The starting design was an antibody Fv modelled against a pyridoxamine 5'-phosphate oxidase family protein from Puniceicoccales, with both chains gathered around one target helix. Every structure here, and every shift in binding, came from a computational model's assessment of predicted interfaces, not from measurement.

Target sequence: MSKLSEEVLTAVEKTIPMGVATADVQGRPNLVYVSLIKAIDSDTLVVGDCAFSKTKANLAENPVMSALVMNPDTKRAFQIKCRAEEVTEGERFESVAAWAQSLWPNVPLRAAYYLHVEEVFAGAERIA

Starting design: VH: QVQLQQPGSELVRPGASVKLSCKASGYYLVLEFIHWVKQRPGQGLEWIGNILLGDGKTNYNEKFKRKATLTVDTSSNTAYMELSSLTSEDSAVYFCTVIVGFYWGQGTSVTVSS VL: DVVMTQTPLSLPVSLGDQASISCRSSQSLLNLNGKTYLHWYLQKPGQSPKLLIYKVSNRASGVPDRFSGSGSGTDFTLKISRVEAEDLGVYFCSQSLNLPFTFGGGTKLEIK

Here is the predicted structure of the unmutated complex.
Amino acid sequence: MSKLSEEVLTAVEKTIPMGVATADVQGRPNLVYVSLIKAIDSDTLVVGDCAFSKTKANLAENPVMSALVMNPDTKRAFQIKCRAEEVTEGERFESVAAWAQSLWPNVPLRAAYYLHVEEVFAGAERIA
Amino acid sequence: QVQLQQPGSELVRPGASVKLSCKASGYYLVLEFIHWVKQRPGQGLEWIGNILLGDGKTNYNEKFKRKATLTVDTSSNTAYMELSSLTSEDSAVYFCTVIVGFYWGQGTSVTVSS
Amino acid sequence: DVVMTQTPLSLPVSLGDQASISCRSSQSLLNLNGKTYLHWYLQKPGQSPKLLIYKVSNRASGVPDRFSGSGSGTDFTLKISRVEAEDLGVYFCSQSLNLPFTFGGGTKLEIK
């Protein structure tokens, strides 16, 4: 079942850098821009960790991430709520590392996070 | 799992061009670079270049920049390599592969013969 | 270009022997992320290359544990603890740190 409609996928593609939020187990939020982020199918994003600090600490104890995107043509914004899976070795890591190297050739990738989409909101409305 | 399908052989005349295909199937293909590798009979492997299936970004080995043109059809997850101005030096098996070689096509044998 | 030099060019063995293949690179293959981008492949006659070891020492899925890789910087070794008939063929090393990616010249593992 696809969580990301074509309109939302377009917003993801056009929102670079993208604002992403994490929180610790006490609910203290962290918000950063990321540039190494991409939808890889209709249910999954991937984000590369080259220089995460507080984001990495939050994901280690609380593996959730929210991304905010906007379609610049329609002016519609979407919140994408994900569960994060950390990947640091093997085939799935190497795929993200090769992609990240193509964009940032001298910035090492430390981890890949596969973001499994759980919910999508347009304003207050849950749309997926 | 990624699978890469290549045609088995191509027979072409000197001076002509040939367009080789590499059809990818599997999960998460938008992240995949398709790499092209040349192997002449009894010889080692040469990296020609790669192309990102998701957006068509390319990198070329300078040795092949005037010989090979890489393209992609994102709707069919098919990468193409066009080899131009063919000579006997271009007779080889051409492989496509992904990631650091986790998956390989079966290779296309190109024979340039007058 | 990073030059990859393999030795020996030919390695005759008896089944059950240990085999050792050397690969040397003209520059360090260590990336800033602490990982080293040196890989090993086996190509059997008439077949595509098959990945055995990636990033020095990580076995690819389905590769038997008699294959092991080691090394650092510019000097790398592939070992086969007990050669079996299915292991015969040509072994290549490669680097994927610097463009263009480059391969060693190959080592043919063959029966004495």

Binder residues carry H: (heavy) or L: (light) and are numbered sequentially along each chain; target residues have no prefix. H:Tyr28, H:Val30 and H:Leu31 of CDR-H1 covered the strand residue Ile40. Along the helix, CDR-H3 met Glu91 and Glu94, H:Glu32 hydrogen-bonded to Ser95, H:Phe33 lay against Ala98 and Ser102, and L:Lys55 formed a salt bridge with Glu94. CDR-L1 reached the loop at Pro108. Each round altered the baseline, the best design up to that point.

The first round combined H:Lys57→His / L:Ser96→Asn and left the design much less likely to bind, by the model. The CDR-H2 lysine had hydrogen-bonded to the backbone of Ser102, while the CDR-L3 serine had no stable contact. Histidine may be too short for that bond, although the variant could not be placed reliably and neither change was tested alone.

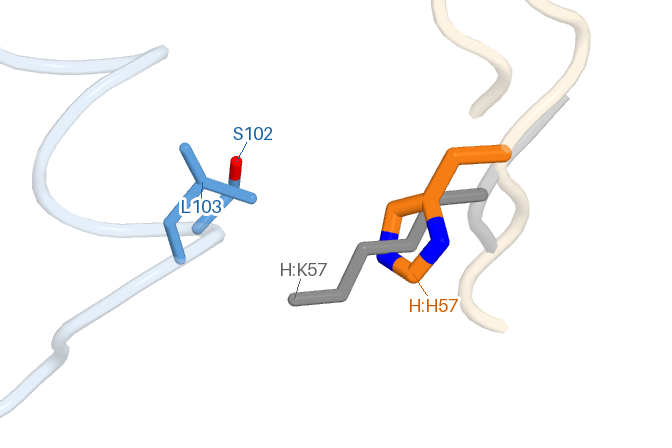
H:Lys57→His near target Ser102 and Leu103, with the old side chain gray, the new one orange and target residues blue. Each close-up shows one of several predicted models, with close polar atoms joined by dashes; a bond that most other predictions lack is treated as absent in the text.

With H:Leu31→Tyr / L:Ser96→Val, binding again became far less likely in the model. The leucine had nestled among Ile40, Val46 and Trp99, a hydrophobic recess that a tyrosine ring might overfill. No dependable pose emerged, and the light-chain change may have contributed.

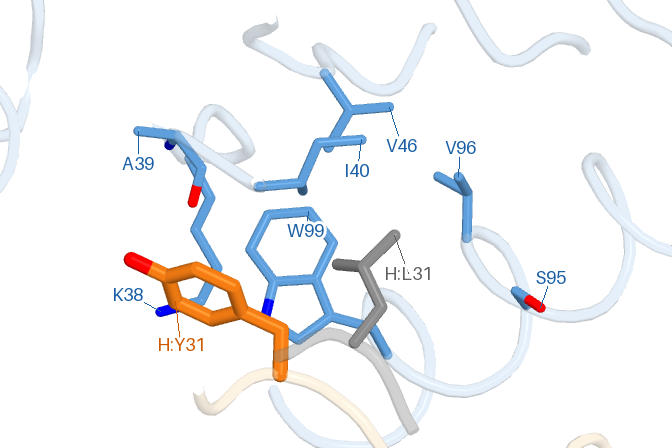
H:Leu31→Tyr, laid onto the earlier pose, with target Ile40, Val46 and Trp99.

H:Phe102→Leu, made alone, sharply lowered the predicted chance of binding. This CDR-H3 ring had rested against Glu91, and without it the complex was uncertain. A flat aromatic face probably covers the glutamate's carbon chain better than a branched side chain does.

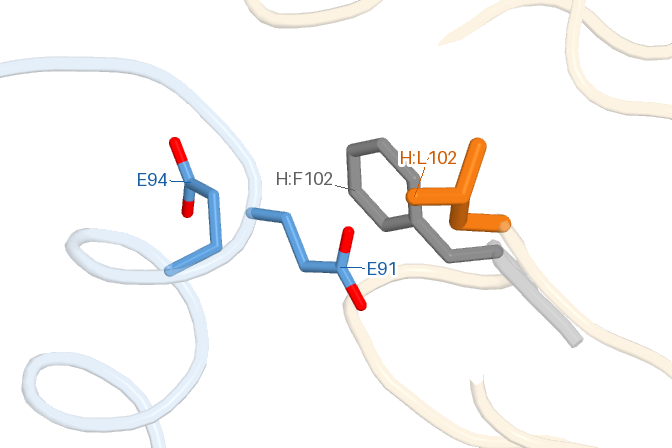
H:Phe102→Leu beside target Glu91 and Glu94.

The model judged H:Ile99→Tyr much less likely to bind. Also in CDR-H3, the isoleucine had lain against Glu91 and Glu94. The variant had no trustworthy placement, perhaps because a large ring could not fit so close to the helix.

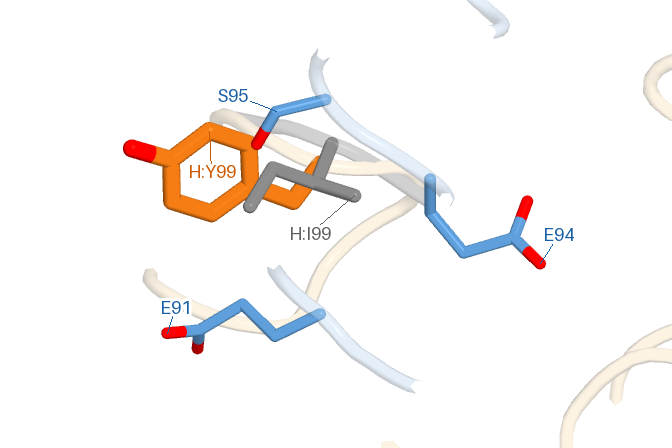
H:Ile99→Tyr, superimposed on the earlier pose, with target Glu91, Glu94 and Ser95.

Next came H:Leu31→Ala / L:Leu32→Ile, for which modelled binding was far less likely. Alanine would leave the recess by Trp99 largely empty, and isoleucine might fit differently against Pro108, where the CDR-L1 leucine had rested. The pose was too uncertain to separate these possibilities.

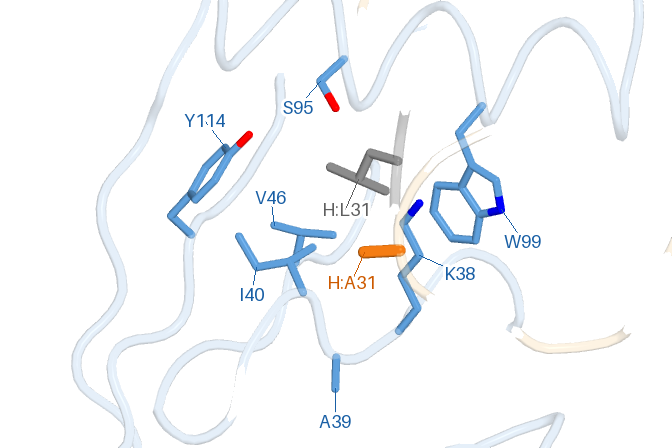
H:Leu31→Ala among target Ile40, Val46 and Trp99.

H:Leu52→Arg made the design less likely to bind, by the model. The CDR-H2 leucine had only grazed Trp99. A long, charged side chain may be awkward at this hydrophobic edge, though no reliable structure showed it.

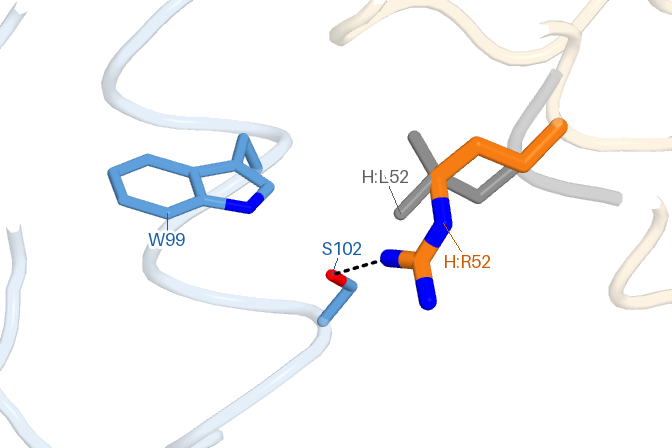
H:Leu52→Arg near target Trp99 and Ser102.

L:Tyr54→Gln also reduced the predicted likelihood of binding. This framework tyrosine had lain over Gly90, where the absence of a side chain lets a ring approach the backbone. Flexible glutamine presumably offered a poorer surface, and the model found no convincing arrangement.

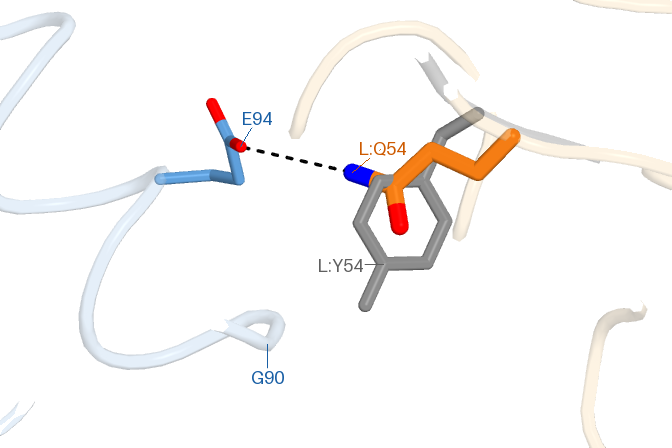
L:Tyr54→Gln near target Gly90 and Glu94.

H:Leu31→Ile made binding much more likely, by the model, and entered the baseline. Isoleucine kept Ile40 and Trp99, gave up Val46, and reached Lys38, Ser95 and Val96, while H:Ile99 lost touch with Glu94. Since leucine and isoleucine are equal in size, the gain probably came from shape, with branching nearer the backbone suiting the space between strand and helix.

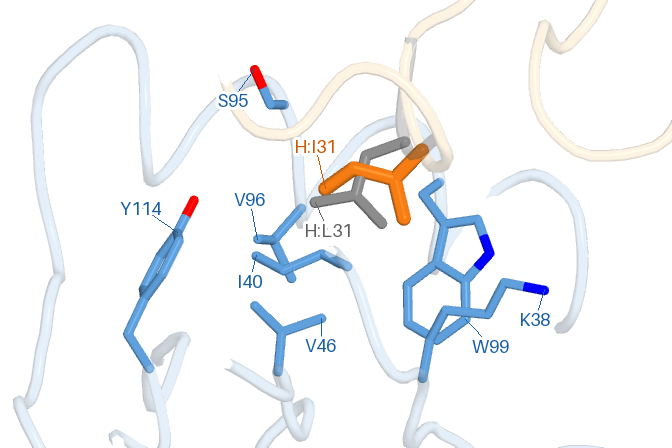
H:Leu31→Ile with target Lys38, Ile40, Val46, Ser95, Val96 and Trp99.

The combination H:Tyr28→Phe / H:Ile31→Ser / L:Lys55→Tyr was far less likely to bind in the model. It took the hydroxyl from a ring lying on Ile40, Asp41, Thr44 and Tyr114, put a small polar residue in the recess, and removed the lysine that paired with Glu94. Any of these could explain why no pose was secure.

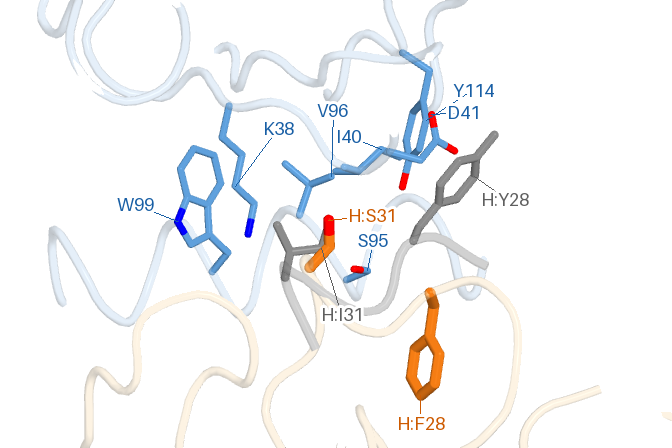
H:Ile31→Ser / H:Tyr28→Phe with target Ile40, Asp41, Trp99 and Tyr114.

Predicted binding became much less likely after H:Tyr28→His / H:Tyr103→Ile / L:Tyr37→Leu. Histidine kept Ile40 and met Arg92 but lost Asp41, Thr44 and Tyr114. Isoleucine could not reproduce the CDR-H3 tyrosine's hydrogen bond to Glu91, and the faint CDR-L1 contact with Glu94 vanished. New packing by H:Ile99 and H:Phe102 on the helix apparently did not compensate.

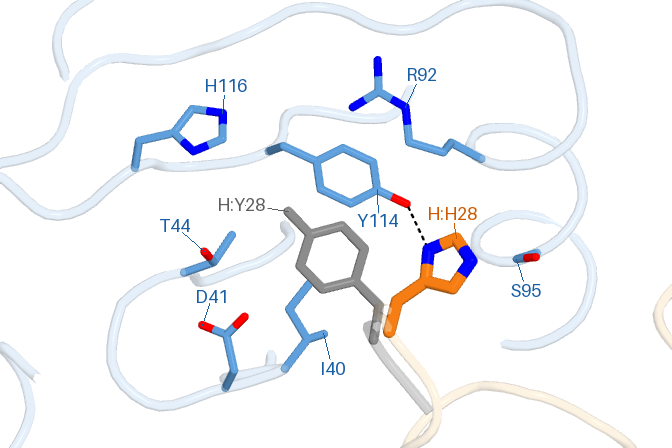
H:Tyr28→His with target Ile40, Asp41, Thr44, Arg92 and Tyr114.

H:Ile99→Thr / L:Leu29→Val / L:Leu30→Val was more likely to bind, by the model, and all three changes were carried forward. Threonine lay against Glu94 where isoleucine had met Glu91, and H:Phe102 gained Glu94 as well. A smaller, more polar residue may suit this acidic surface. Neither CDR-L1 position held a steady contact before or after, but indirect effects could not be excluded.

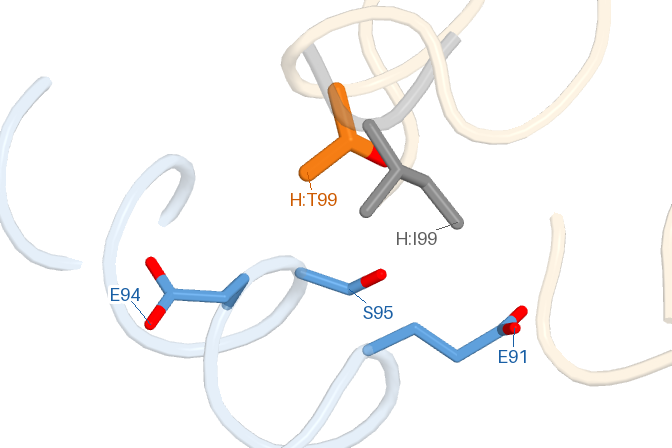
H:Ile99→Thr beside target Glu91, Glu94 and Ser95.

The pair H:Thr99→Ile / L:Tyr54→Asn lowered the modelled chance of binding. Isoleucine returned to Glu91, and H:Phe102 lost Glu94, reversing the previous rearrangement. Asparagine retained only a slight contact with Glu94, whereas tyrosine had also brushed Gly90, so either change could have mattered.

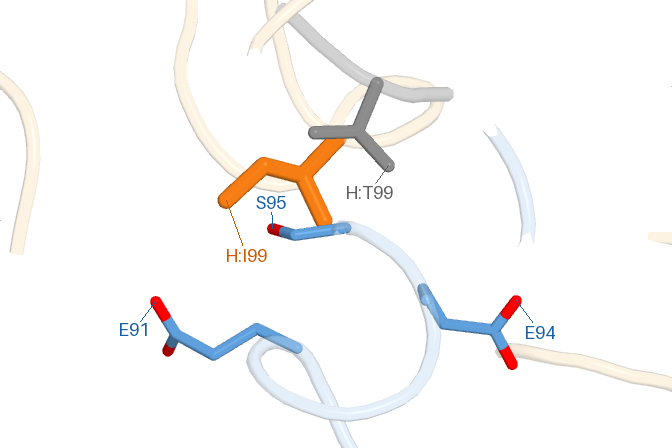
H:Thr99→Ile beside target Glu91, Glu94 and Ser95.

For H:Tyr28→Thr / H:Glu32→Ile / H:Leu52→Thr, the model found binding far less likely. The tyrosine's broad contact shrank to a light touch on Ile40, the hydrogen bond to Ser95 disappeared, and H:Thr52 fell short of Trp99, on which the leucine had by then settled. The Fv shifted, and H:Lys57 released Ser102. New hydrogen bonds from L:Tyr37 to Gln101 and from L:Tyr54 to the Gly90 backbone seemingly could not offset these losses.

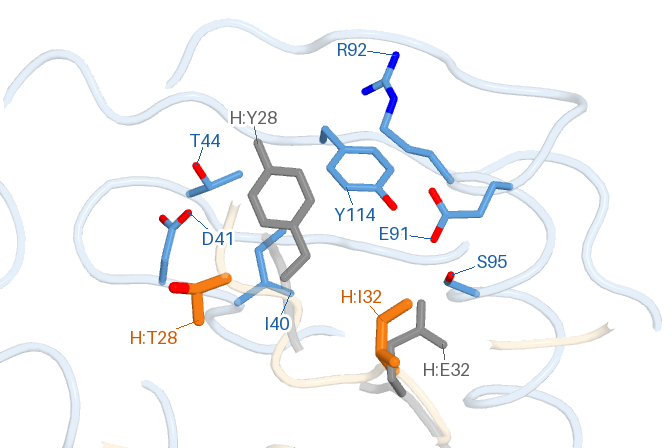
H:Tyr28→Thr / H:Glu32→Ile with target Ile40, Asp41, Ser95 and Tyr114.

H:Tyr28→Gln / H:Ile31→Glu left the design much less likely to bind, by the model. The ring over Ile40 and Tyr114 was gone, and a carboxylate replaced the side chain enclosed by Ile40, Val96 and Trp99. Burying a charge there would probably be costly, though the complex was too uncertain to confirm this.

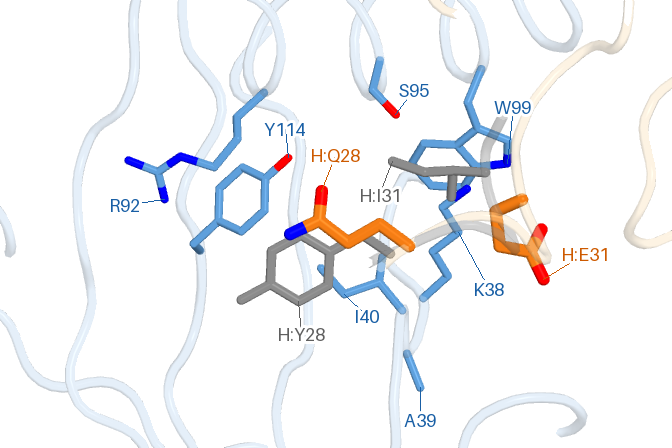
H:Ile31→Glu / H:Tyr28→Gln with target Ile40, Ser95, Trp99 and Tyr114.

L:Leu32→Gly / L:Pro100→Arg raised the predicted likelihood of binding and became the baseline. Glycine gave up the leucine's packing on Asn106 and Pro108, merely skimming the latter, and the CDR-L3 position had no lasting contact in either form. The gains lay elsewhere: L:Tyr37 hydrogen-bonded to Glu94, L:Asn98 did so to Gln101, and L:Tyr54 packed on Gly90. Either change may have let the light chain sit closer to the helix.

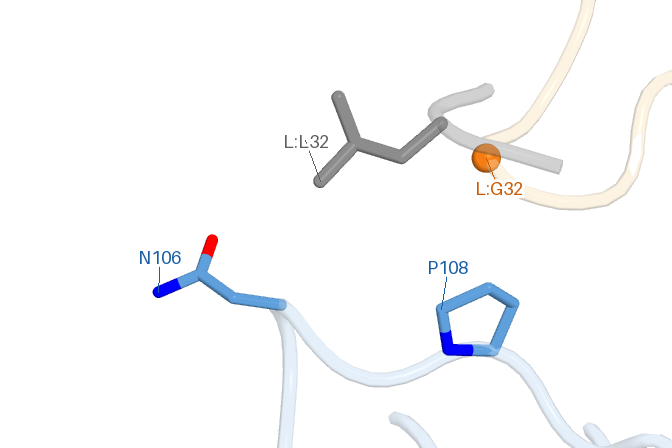
L:Leu32→Gly near target Asn106 and Pro108.

After H:Phe102→Tyr / L:Asn31→Pro, the design was far less likely to bind in the model. Tyrosine kept both glutamates and added Gly90 and a hydrogen bond to the Glu91 backbone. However, proline lost the asparagine's slight touch on Pro108, and the contacts of L:Asn33 with the Leu109 backbone, L:Tyr37 with Glu94 and L:Tyr54 with Gly90 all broke. Proline may have distorted CDR-L1, or the added hydroxyl may have displaced the light chain.

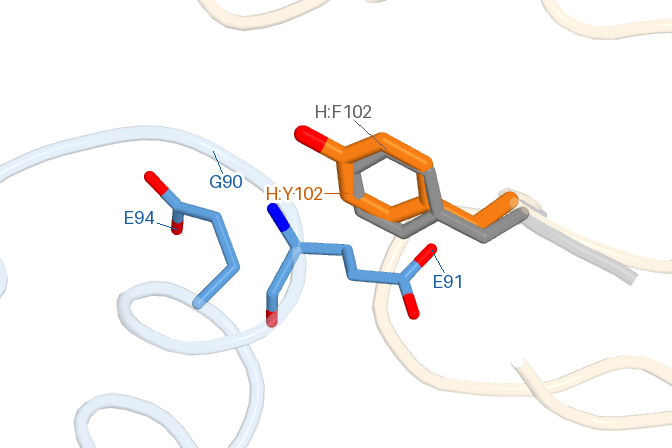
H:Phe102→Tyr with target Gly90, Glu91 and Glu94.

H:Thr99→Ile / L:Val29→Leu / L:Phe101→Leu made binding less likely, by the model. Isoleucine lost the threonine's contact with Glu94, and neither light-chain position engaged the target before or after. H:Val100 gained Glu91 and Ser95, but H:Val30 lost Ile40, H:Phe33 lost Ala98 and H:Phe102 lost Glu91. This was consistent with a preference for H:Thr99, without isolating it.

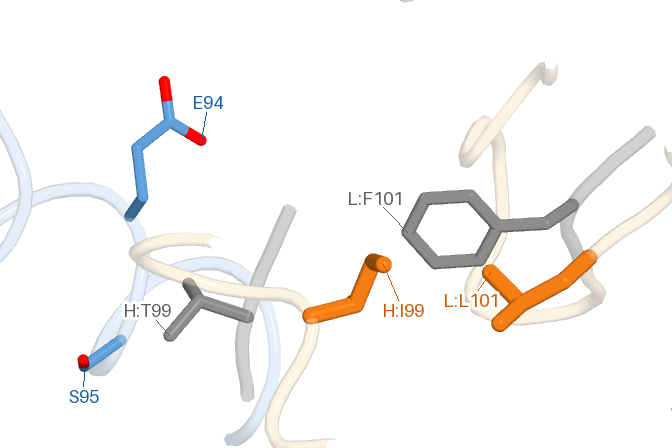
H:Thr99→Ile / L:Phe101→Leu with target Glu94 and Ser95.

The best design overall therefore carried H:Leu31→Ile / H:Ile99→Thr / L:Leu29→Val / L:Leu30→Val / L:Leu32→Gly / L:Pro100→Arg. By the model, it was much more likely to bind than the start, and its interface was predicted with confidence.

Final design: VH: QVQLQQPGSELVRPGASVKLSCKASGYYLVIEFIHWVKQRPGQGLEWIGNILLGDGKTNYNEKFKRKATLTVDTSSNTAYMELSSLTSEDSAVYFCTVTVGFYWGQGTSVTVSS VL: DVVMTQTPLSLPVSLGDQASISCRSSQSVVNGNGKTYLHWYLQKPGQSPKLLIYKVSNRASGVPDRFSGSGSGTDFTLKISRVEAEDLGVYFCSQSLNLRFTFGGGTKLEIK

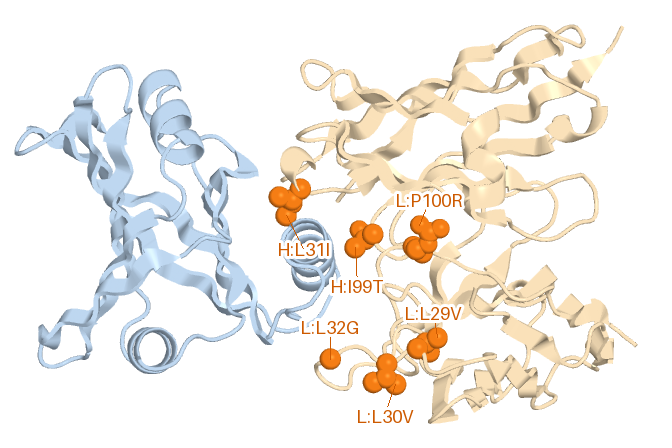
The whole final complex, with the target pale blue, the binder pale orange and side chains differing from the start as orange spheres.

Against this target, the predictions favored a branched, medium-sized hydrophobic residue between Ile40 and Trp99, most clearly H:Ile31, with H:Tyr28 covering the neighboring strands. At Glu91 and Glu94 they favored the aromatic H:Phe102 and H:Tyr103, a compact H:Thr99, and polar partners in L:Lys55 and L:Tyr37. The preferred design also kept L:Tyr54 over Gly90 and hydrogen bonds from H:Glu32 to Ser95, L:Asn98 to Gln101, H:Lys57 to the Ser102 backbone and L:Asn33 to the Pro108 loop, where a bulky L:Leu32 was dispensable.

Single changes argued against a large ring in place of H:Ile99, arginine beside Trp99, and replacing H:Phe102 with leucine or L:Tyr54 with glutamine. Less certainly, because other changes accompanied them, the predictions disfavored small, charged or aromatic residues in the recess, any replacement tried for H:Tyr28, and proline in place of L:Asn31.